Replacements in a minibinder against a HEPN domain-containing protein

The target is a HEPN domain-containing protein from Chloroflexota.

Target sequence: MNEGSNWLMFAREDLRVAELAMQDRLYNQVCFHSQQCVEKSLKGWLAAQDMDIPRTHKMTDLLNALPNKLLHGLSSRILLMDLFYIPTRYPDAFPGSLPDGLPDINEAKDALDLAGEVLKLVEDALK

Starting binder: MGPLTFDELEMLIEAYEEMGENPPDDPDILRLIIKRASKNIIIVEALIKYYEKRAKNGIDPEEDKEHARLFKRILKALKWLIKRVKEKLQ

Modelled complex:
């Protein structure tokens, strides 16, 4: 099993977790695992091309490492997902109530759809 | 997954500043930036208060103060980003 296949296997697991979280209306978790699915999908593509994976976890560095237009215009949506999902990292800061800034169902659906689109594009490109 | 590291917080500040310097052209993306950044302002304001309170209660007050300080920089960057994006939409 090559490194690219390992990344895609874990990306697929994150997608399944995001889908389950959506069923339970855990929208913060949907967004977190959708972002993880996207990140691992891009790392899987880079690894399958025998390219260096940027050491940073910044999505901009992963997007900049892509040598062509693999993502067919999805890059802006991916970047926005990465830059604005701060609440997923701070569950302890909101123990008694959820502020209005947490993701809603529409943001969760957008993130989940994006993750599925990205994983499918990468899987198809590597056939 | 744990909190954003200080390096990650600084990278967010830089990313918001770069985006404000050169906002995207697509008006639908610009509107989405405003929506997302506005929601993050609410979150960041709450996080500033959280870390300032935690610093007063004192396990590691200098780390908590630095966390609050970085979120204040993030808040400023988000507000400026929204201003820049609104200017481009006009």
């Amino acid at each position: 099993m090559n490194e690219g296949s390992n990344w895609l296997m874990f990306a697929r697991e994150d997608l399944r977790v995001a889908e389950l979280a959506m069923q339970d209306r855990l929208y913060n978790q949907v967004c977190f695992h959708s972002q993880q699915c996207v990140e691992k999908s891009l790392k899987g593509w880079l690894a399958a091309q025998d390219m260096d994976i940027p050491r940073t976890h910044k999505m901009t560095d992963l997007l900049n490492a892509l040598p062509n237009k693999l993502l067919h215009g999805l890059s802006s949506r991916i970047l926005l997902m990465d830059l604005f999902y701060i609440p997923t990292r701070y569950p302890d800061a909101f123990p008694g109530s959820l502020p209005d800034g947490l993701p809603d169902i529409n943001e969760a659906k957008d993130a989940l759809d994006l993750a599925g689109e990205v994983l499918k594009l990468v899987e198809d490109a590597l056939k | 997954m744990g909190p954003l590291t200080f390096d990650e917080l600084e990278m967010l500040i830089e990313a918001y500043e770069e985006m404000g310097e050169n906002p995207p052209d697509d008006p639908d993306i610009l509107r989405l930036i405003i929506k997302r950044a506005s929601k993050n302002i609410i979150i960041v304001e709450a996080l500033i208060k959280y870390y300032e309170k935690r610093a007063k209660n004192g396990i590691d007050p200098e780390e908590d103060k630095e966390h609050a300080r970085l979120f204040k920089r993030i808040l400023k960057a988000l507000k400026w980003l929204i201003k820049r994006v609104k200017e481009k939409l006009q």

All structures and changes in binding described here are computed predictions, and none has been checked by measurement.

1. Q: What happens when the starting binder takes Ile43 to Trp and Tyr50 to His? A: Predicted binding is about the same, so the start remains the running best. Trp43 trades contact with target Phe94 for a hydrogen bond to the backbone of target Gly101, while His50 keeps touching target Ala93. Binder Arg36 loses its salt bridge to target Glu107, so gains and losses may cancel.

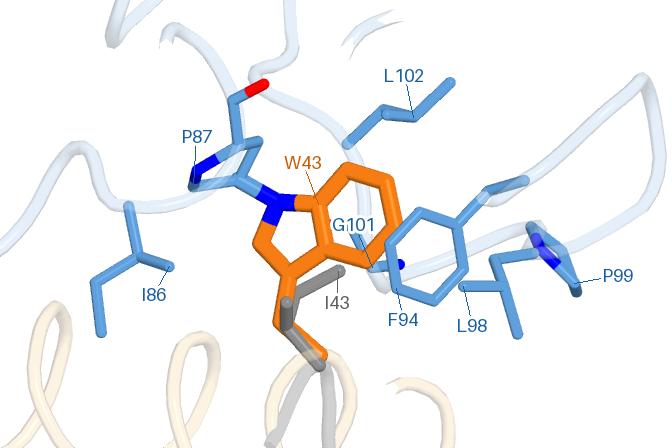
Ile43 to Trp near target Pro87, Phe94 and Gly101, with the old side chain gray, the new one orange and target residues blue. The close-ups each come from a single predicted structure, whose polar contacts are dashed; a bond that most other predictions lack is treated as absent in the text.

2. Q: How do Leu9 to Asp and Ile43 to Leu fare? A: They are predicted to weaken binding. Leucine branches differently from isoleucine, and here it keeps target Pro87 and Leu102 but loses Phe94 and Gly101. Binder position 9 only grazes the target either way, although its new charge could also contribute.

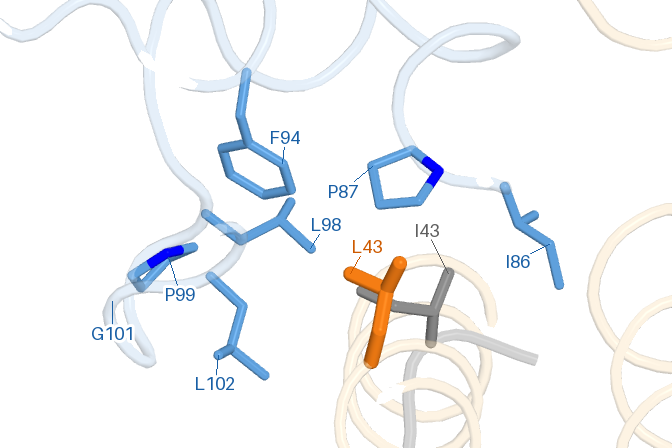
Ile43 to Leu among target Pro87, Phe94, Gly101 and Leu102.

3. Q: What follows from Ile29 to Val and Lys79 to Glu? A: The modelled interface holds roughly level, and neither replacement is kept. The shorter valine nearly loses touch with target Leu80, suggesting that this contact is dispensable. Binder position 79, in the third helix, has no steady target partner with either charge.

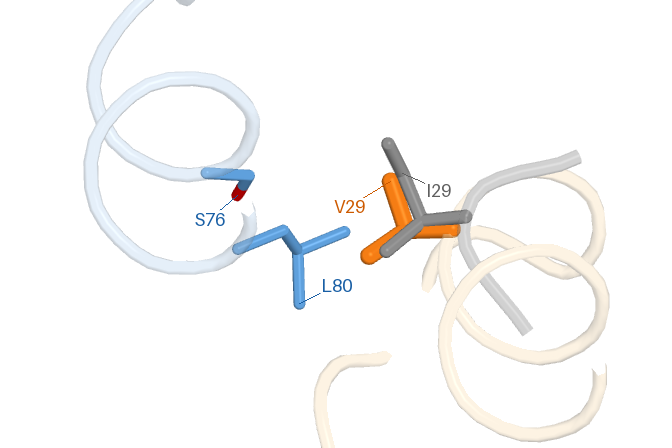
Ile29 to Val beside target Ser76 and Leu80.

4. Q: What do Leu32 to Lys and Tyr50 to Trp do? A: The modelled interface improves greatly, and this design becomes the running best. Lys32, in the second helix, still lies against target Leu80 and adds a salt bridge to target Asp110. Lysine's hydrocarbon stem and charged tip plausibly suit a hydrophobic patch bordered by an acid. Trp50 moves from target Ala93 to Pro95, and binder Glu14 and Glu18 gain salt bridges to target Lys58. Neither replacement can be credited alone.

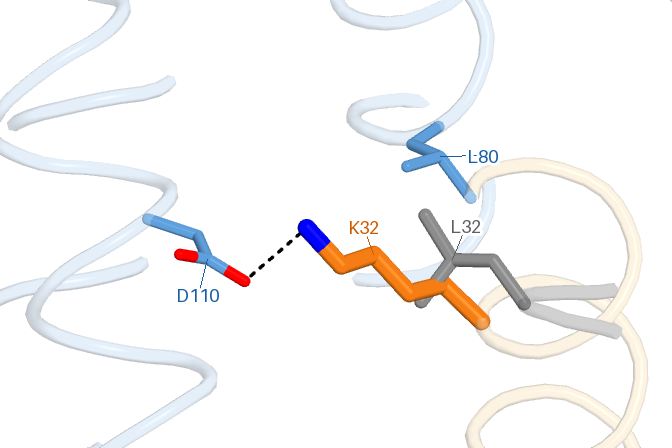
Leu32 to Lys beside target Leu80 and Asp110.

5. Q: How does that design respond to Met1 to Pro and Trp50 to Tyr? A: The pair is predicted to strengthen binding, giving a new running best with Pro1, Lys32 and the original Tyr50. Pro1 keeps contact with target Phe32 but leaves Arg89, and Tyr50 meets target Phe94 instead of Pro95. Tryptophan is evidently unnecessary, which points to Lys32 as the likelier source of the previous gain.

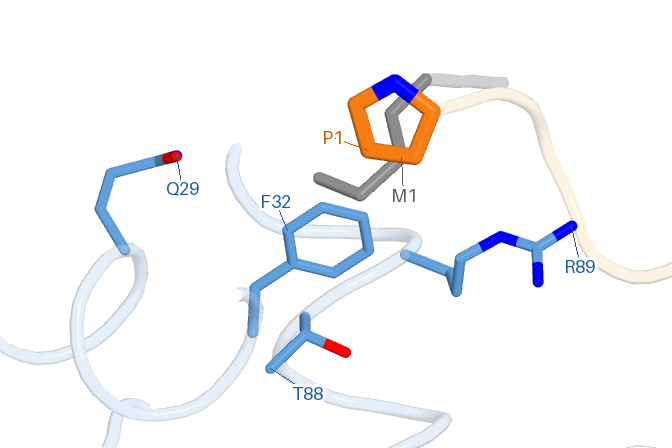
Met1 to Pro near target Phe32 and Arg89.

6. Q: What is the effect of Lys32 to Phe with Phe71 to Ile? A: The modelled interface deteriorates. Phe32 covers target Leu80 but cannot form the salt bridge to Asp110, and the smaller Ile71 scarcely reaches target Tyr90. Either the lost charge pair or the lost aromatic contact could be responsible.

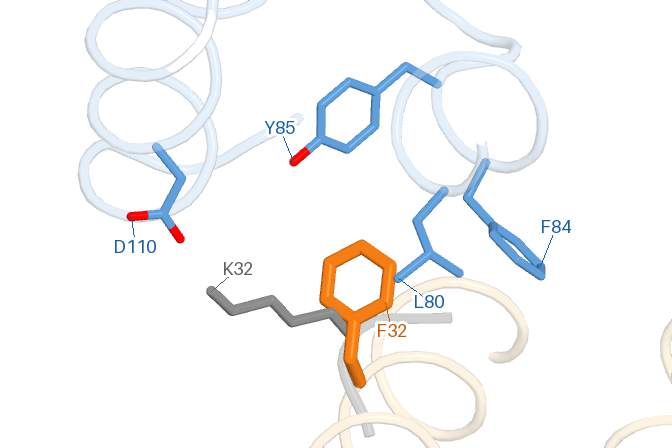
Lys32 to Phe near target Leu80, Phe84 and Asp110.

7. Q: What comes of Pro3 to Asp and Ile33 to Leu? A: Binding is predicted to weaken. Leu33 retains target Leu80 and Leu83, but target Arg89 loses its hydrogen bonds with the binder backbone at positions 2 and 3 and its salt bridge with binder Glu8. Proline's rigidity may help hold this loop in place.

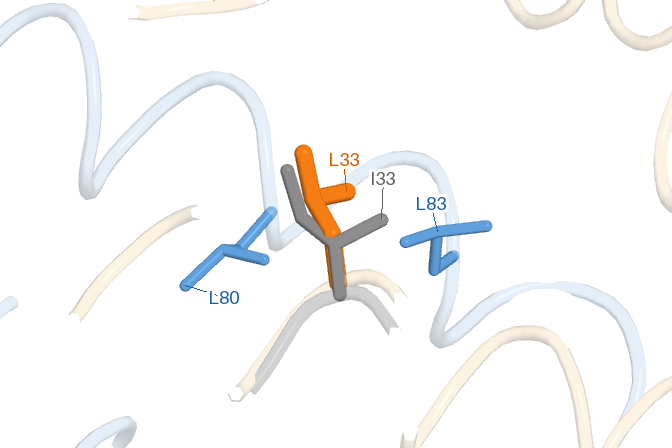
Ile33 to Leu beside target Leu80 and Leu83.

8. Q: How does a design with Lys35 to Tyr and Arg36 to Lys compare? A: Its modelled interface deteriorates sharply. Tyr35 exchanges a salt bridge to target Asp104 for a hydrogen bond. Lys36, though still positive, loses arginine's salt bridge to target Glu107 and its hydrogen bond to the Gly101 backbone. Loosening both links to this acidic patch may explain the drop.

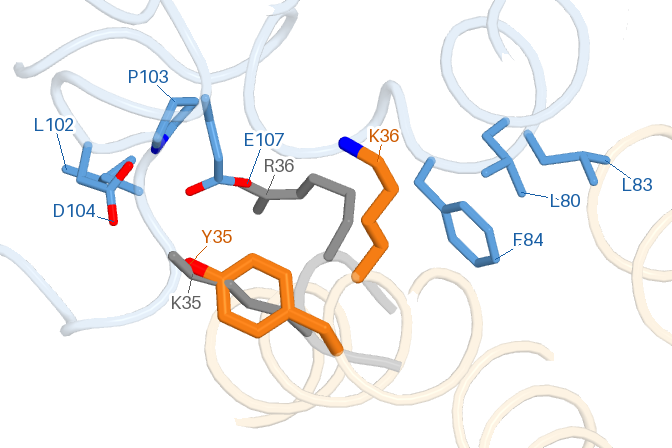
Arg36 to Lys and Lys35 to Tyr near target Phe84, Asp104 and Glu107.

9. Q: What about Arg36 to Ile with Leu78 to Ile? A: These replacements are predicted to weaken binding greatly. Ile36 still touches target Leu83, Phe84 and Glu107, but gives up Pro87 and arginine's polar bonds. Binder position 78 loses its faint contact with target Leu83. Isoleucine's branching next to the backbone may also suit these helices poorly.

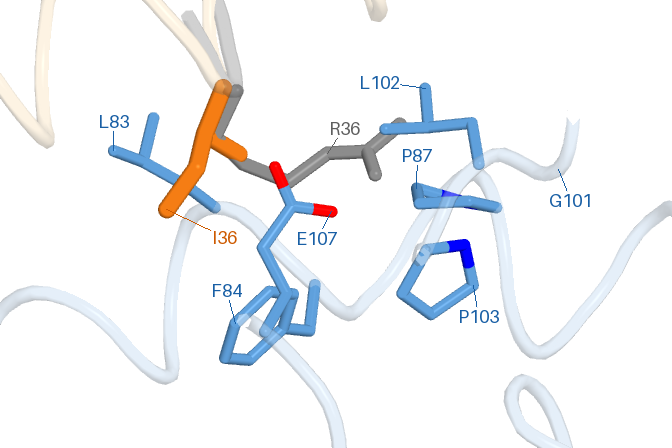
Arg36 to Ile among target Leu83, Phe84, Pro87 and Glu107.

10. Q: What results from Gly20 to Ala and His67 to Tyr? A: Predicted binding hardly changes, and the running best stands. Neither binder position makes steady contact with the target before or after, which fits the outcome.

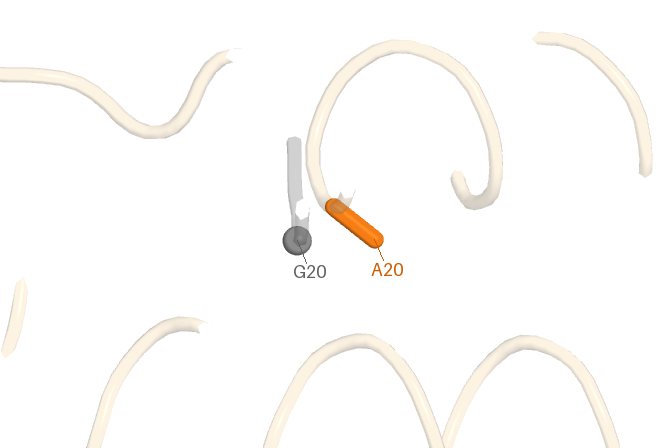
Gly20 to Ala, with no target residue close enough to draw.

11. Q: Where do Leu12 to Gln and Arg36 to Phe lead? A: The modelled interface deteriorates. Gln12 hydrogen-bonds to target His57 and the Asp82 backbone but leaves Ile86. Phe36 rests on target Leu80, Leu83 and Phe84 without arginine's polar bonds, and binder Pro3 and Glu8 lose their bonds to target Arg89. The new contacts apparently do not repay these losses.

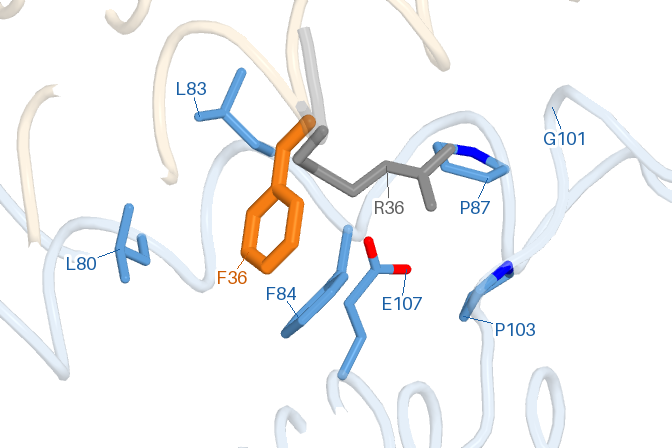
Arg36 to Phe near target Leu80, Leu83, Phe84 and Glu107.

12. Q: What happens with Glu8 to Asp and Ile42 to Leu? A: Binding is predicted to weaken markedly. Binder Glu8 touches target His57 and pairs with Arg89, whereas aspartate, one carbon shorter, holds neither. Position 42 merely brushes target Asp100 in both designs, so lost reach at position 8 is the likelier cause.

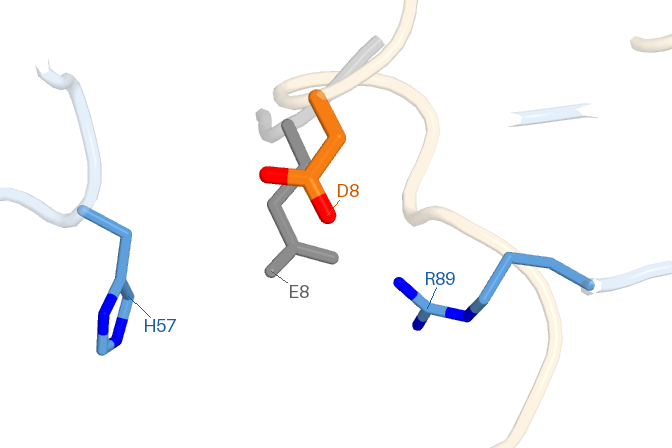
Glu8 to Asp beside target His57 and Arg89.

13. Q: How do Ile33 to Leu and Lys39 to Met fare together? A: They are predicted to weaken binding. Met39 finds nonpolar contacts with target Pro87, Leu102 and Pro103, but forfeits salt bridges to Asp104 and Glu107 and a hydrogen bond to the Leu102 backbone. This acidic patch probably prefers a positive charge, though Leu33 also loses target Leu83.

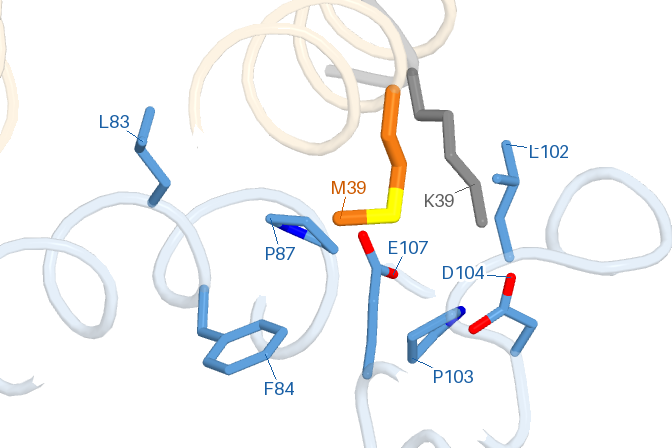
Lys39 to Met near target Pro87, Leu102, Asp104 and Glu107.

14. Q: What do Tyr16 to Phe and Arg36 to Leu do? A: Predicted binding stays about level, and neither replacement is kept. Phe16 loses the hydrogen bond to the backbone of target Asp82, but stays against Asp82 and Leu83. Leu36 keeps touching target Leu83, Phe84 and Glu107, while binder Lys35 takes over the Glu107 salt bridge, perhaps compensating. Arginine is therefore not indispensable in this combination.

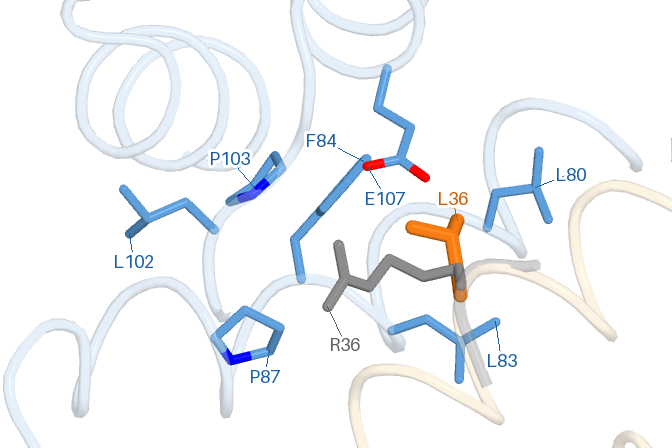
Arg36 to Leu among target Leu83, Phe84 and Glu107.

15. Q: What follows from Glu18 to Val and Ala46 to Met? A: The modelled interface deteriorates severely. Val18 loses the salt bridge to target Lys58, while Met46 touches target Phe94 just as alanine does. The missing charge pair is a plausible cause, but methionine's bulk cannot be excluded.

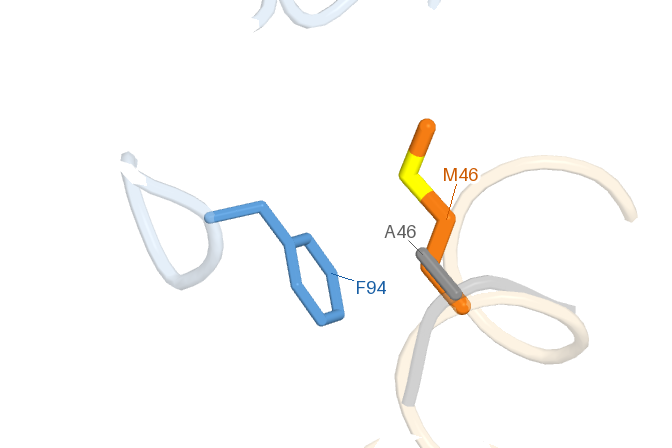
Ala46 to Met beside target Phe94.

16. Q: How does the running best respond to Tyr16 to Lys and Arg36 to Ile? A: Binding is predicted to weaken greatly. Lys16 keeps target Leu83 but loses Asp82, and Ile36 retains only target Phe84 and Glu107, with no polar bonds. Design 14 changes the same positions without penalty, suggesting that a ring at 16, the side chain's shape at 36, or both matter.

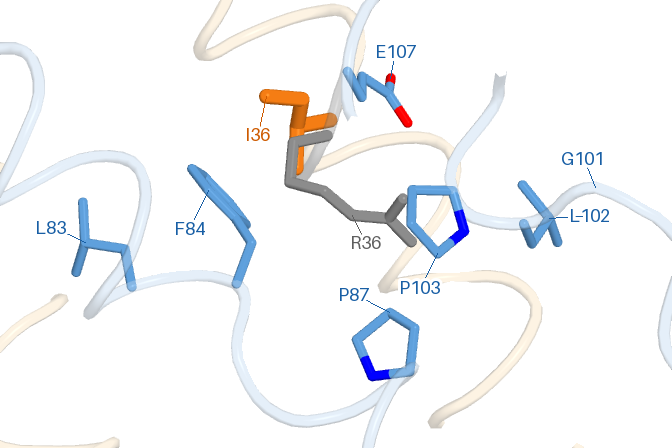
Arg36 to Ile near target Phe84, Gly101 and Glu107.

17. Q: What is the effect of Leu12 to Gln with Arg36 to Gln? A: The modelled interface deteriorates. Neutral Gln36 keeps target Leu83 and Phe84 but loses Pro87, Gly101 and Glu107. As in design 11, Gln12 bonds to target His57 and Asp82 while binder Pro3 and Glu8 lose their bonds to target Arg89, hinting that glutamine at 12 disturbs that anchor.

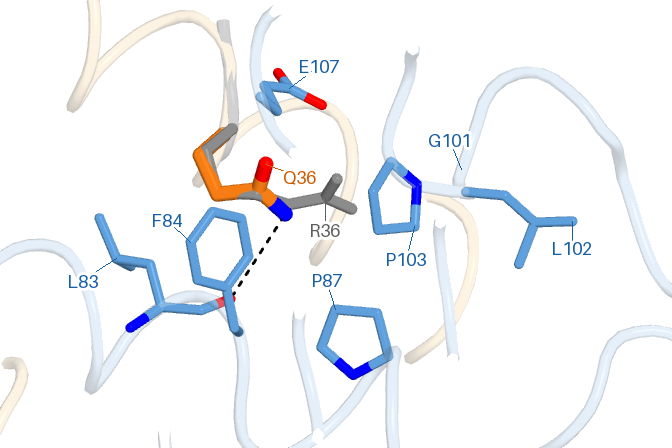
Arg36 to Gln among target Leu83, Phe84, Pro87 and Glu107.

18. Q: What comes of Glu8 to Tyr and Ile42 to Val? A: The pair is predicted to weaken binding sharply. Tyr8 leans on target Arg89 without a salt bridge, and Val42 has no steady partner. The binder shifts, and its opening loop loses target Phe32 and the backbone hydrogen bonds to Arg89. Together with design 12, this suggests that position 8 needs both charge and length.

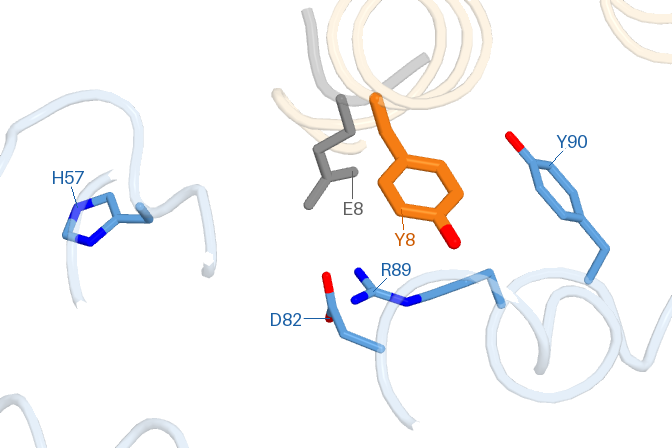
Glu8 to Tyr near target His57, Arg89 and Tyr90.

19. Q: What results from Pro3 to Phe and Glu14 to Arg? A: The modelled interface deteriorates greatly. Phe3 preserves the backbone hydrogen bond to target Arg89 and the contact with Tyr90. Arg14 loses the salt bridge to target Lys58 and may be repelled by it. Binder Glu8 also loses its pairing with target Arg89, so the damage may have several sources.

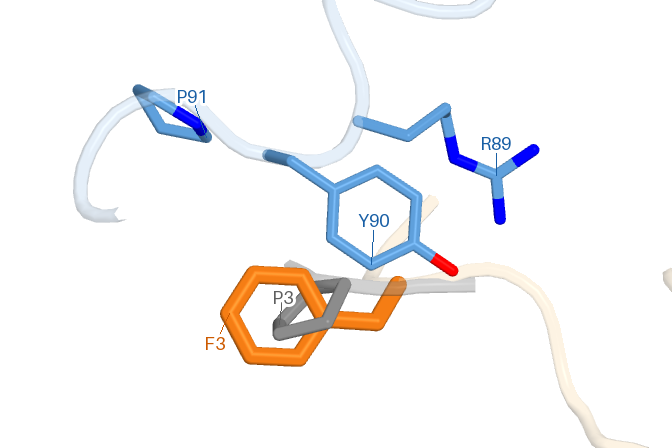
Pro3 to Phe beside target Arg89, Tyr90 and Pro91.

The overall best is design 5, which carries Met1 to Pro and Leu32 to Lys. It is predicted to bind far more strongly than the start, and its interface is modelled with confidence.

Final binder: PGPLTFDELEMLIEAYEEMGENPPDDPDILRKIIKRASKNIIIVEALIKYYEKRAKNGIDPEEDKEHARLFKRILKALKWLIKRVKEKLQ

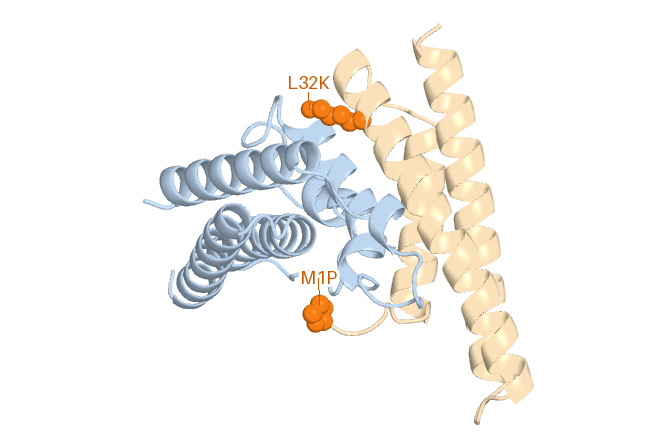
The final complex, with the target pale blue, the binder pale orange and the side chains that differ from the start as orange spheres.

The predictions favor a binder that covers the target's hydrophobic surface and pairs with the charges around it, although paired replacements make each positional preference an inference. On the binder's first helix, they favor glutamate at 8 for target Arg89, and at 14 and 18 for target Lys58. On the second helix, they favor long positive side chains: Lys32 for target Leu80 and Asp110, and Lys35, Arg36 and Lys39 for the target's Asp104 and Glu107 patch. Leucine at 36 is tolerated alongside Phe16.

For nonpolar contact, the favored binder keeps Pro3 and Phe71 against target Tyr90, Leu12 against target Tyr85 and Ile86, an aromatic ring at 16 against target Leu83, and Ile43 against target Pro87. The predictions argue against shortening, neutralizing or reversing those glutamates, against glutamine at 12 or isoleucine at 36, and against trading the salt bridges at 32 or 39 for hydrophobic contact alone.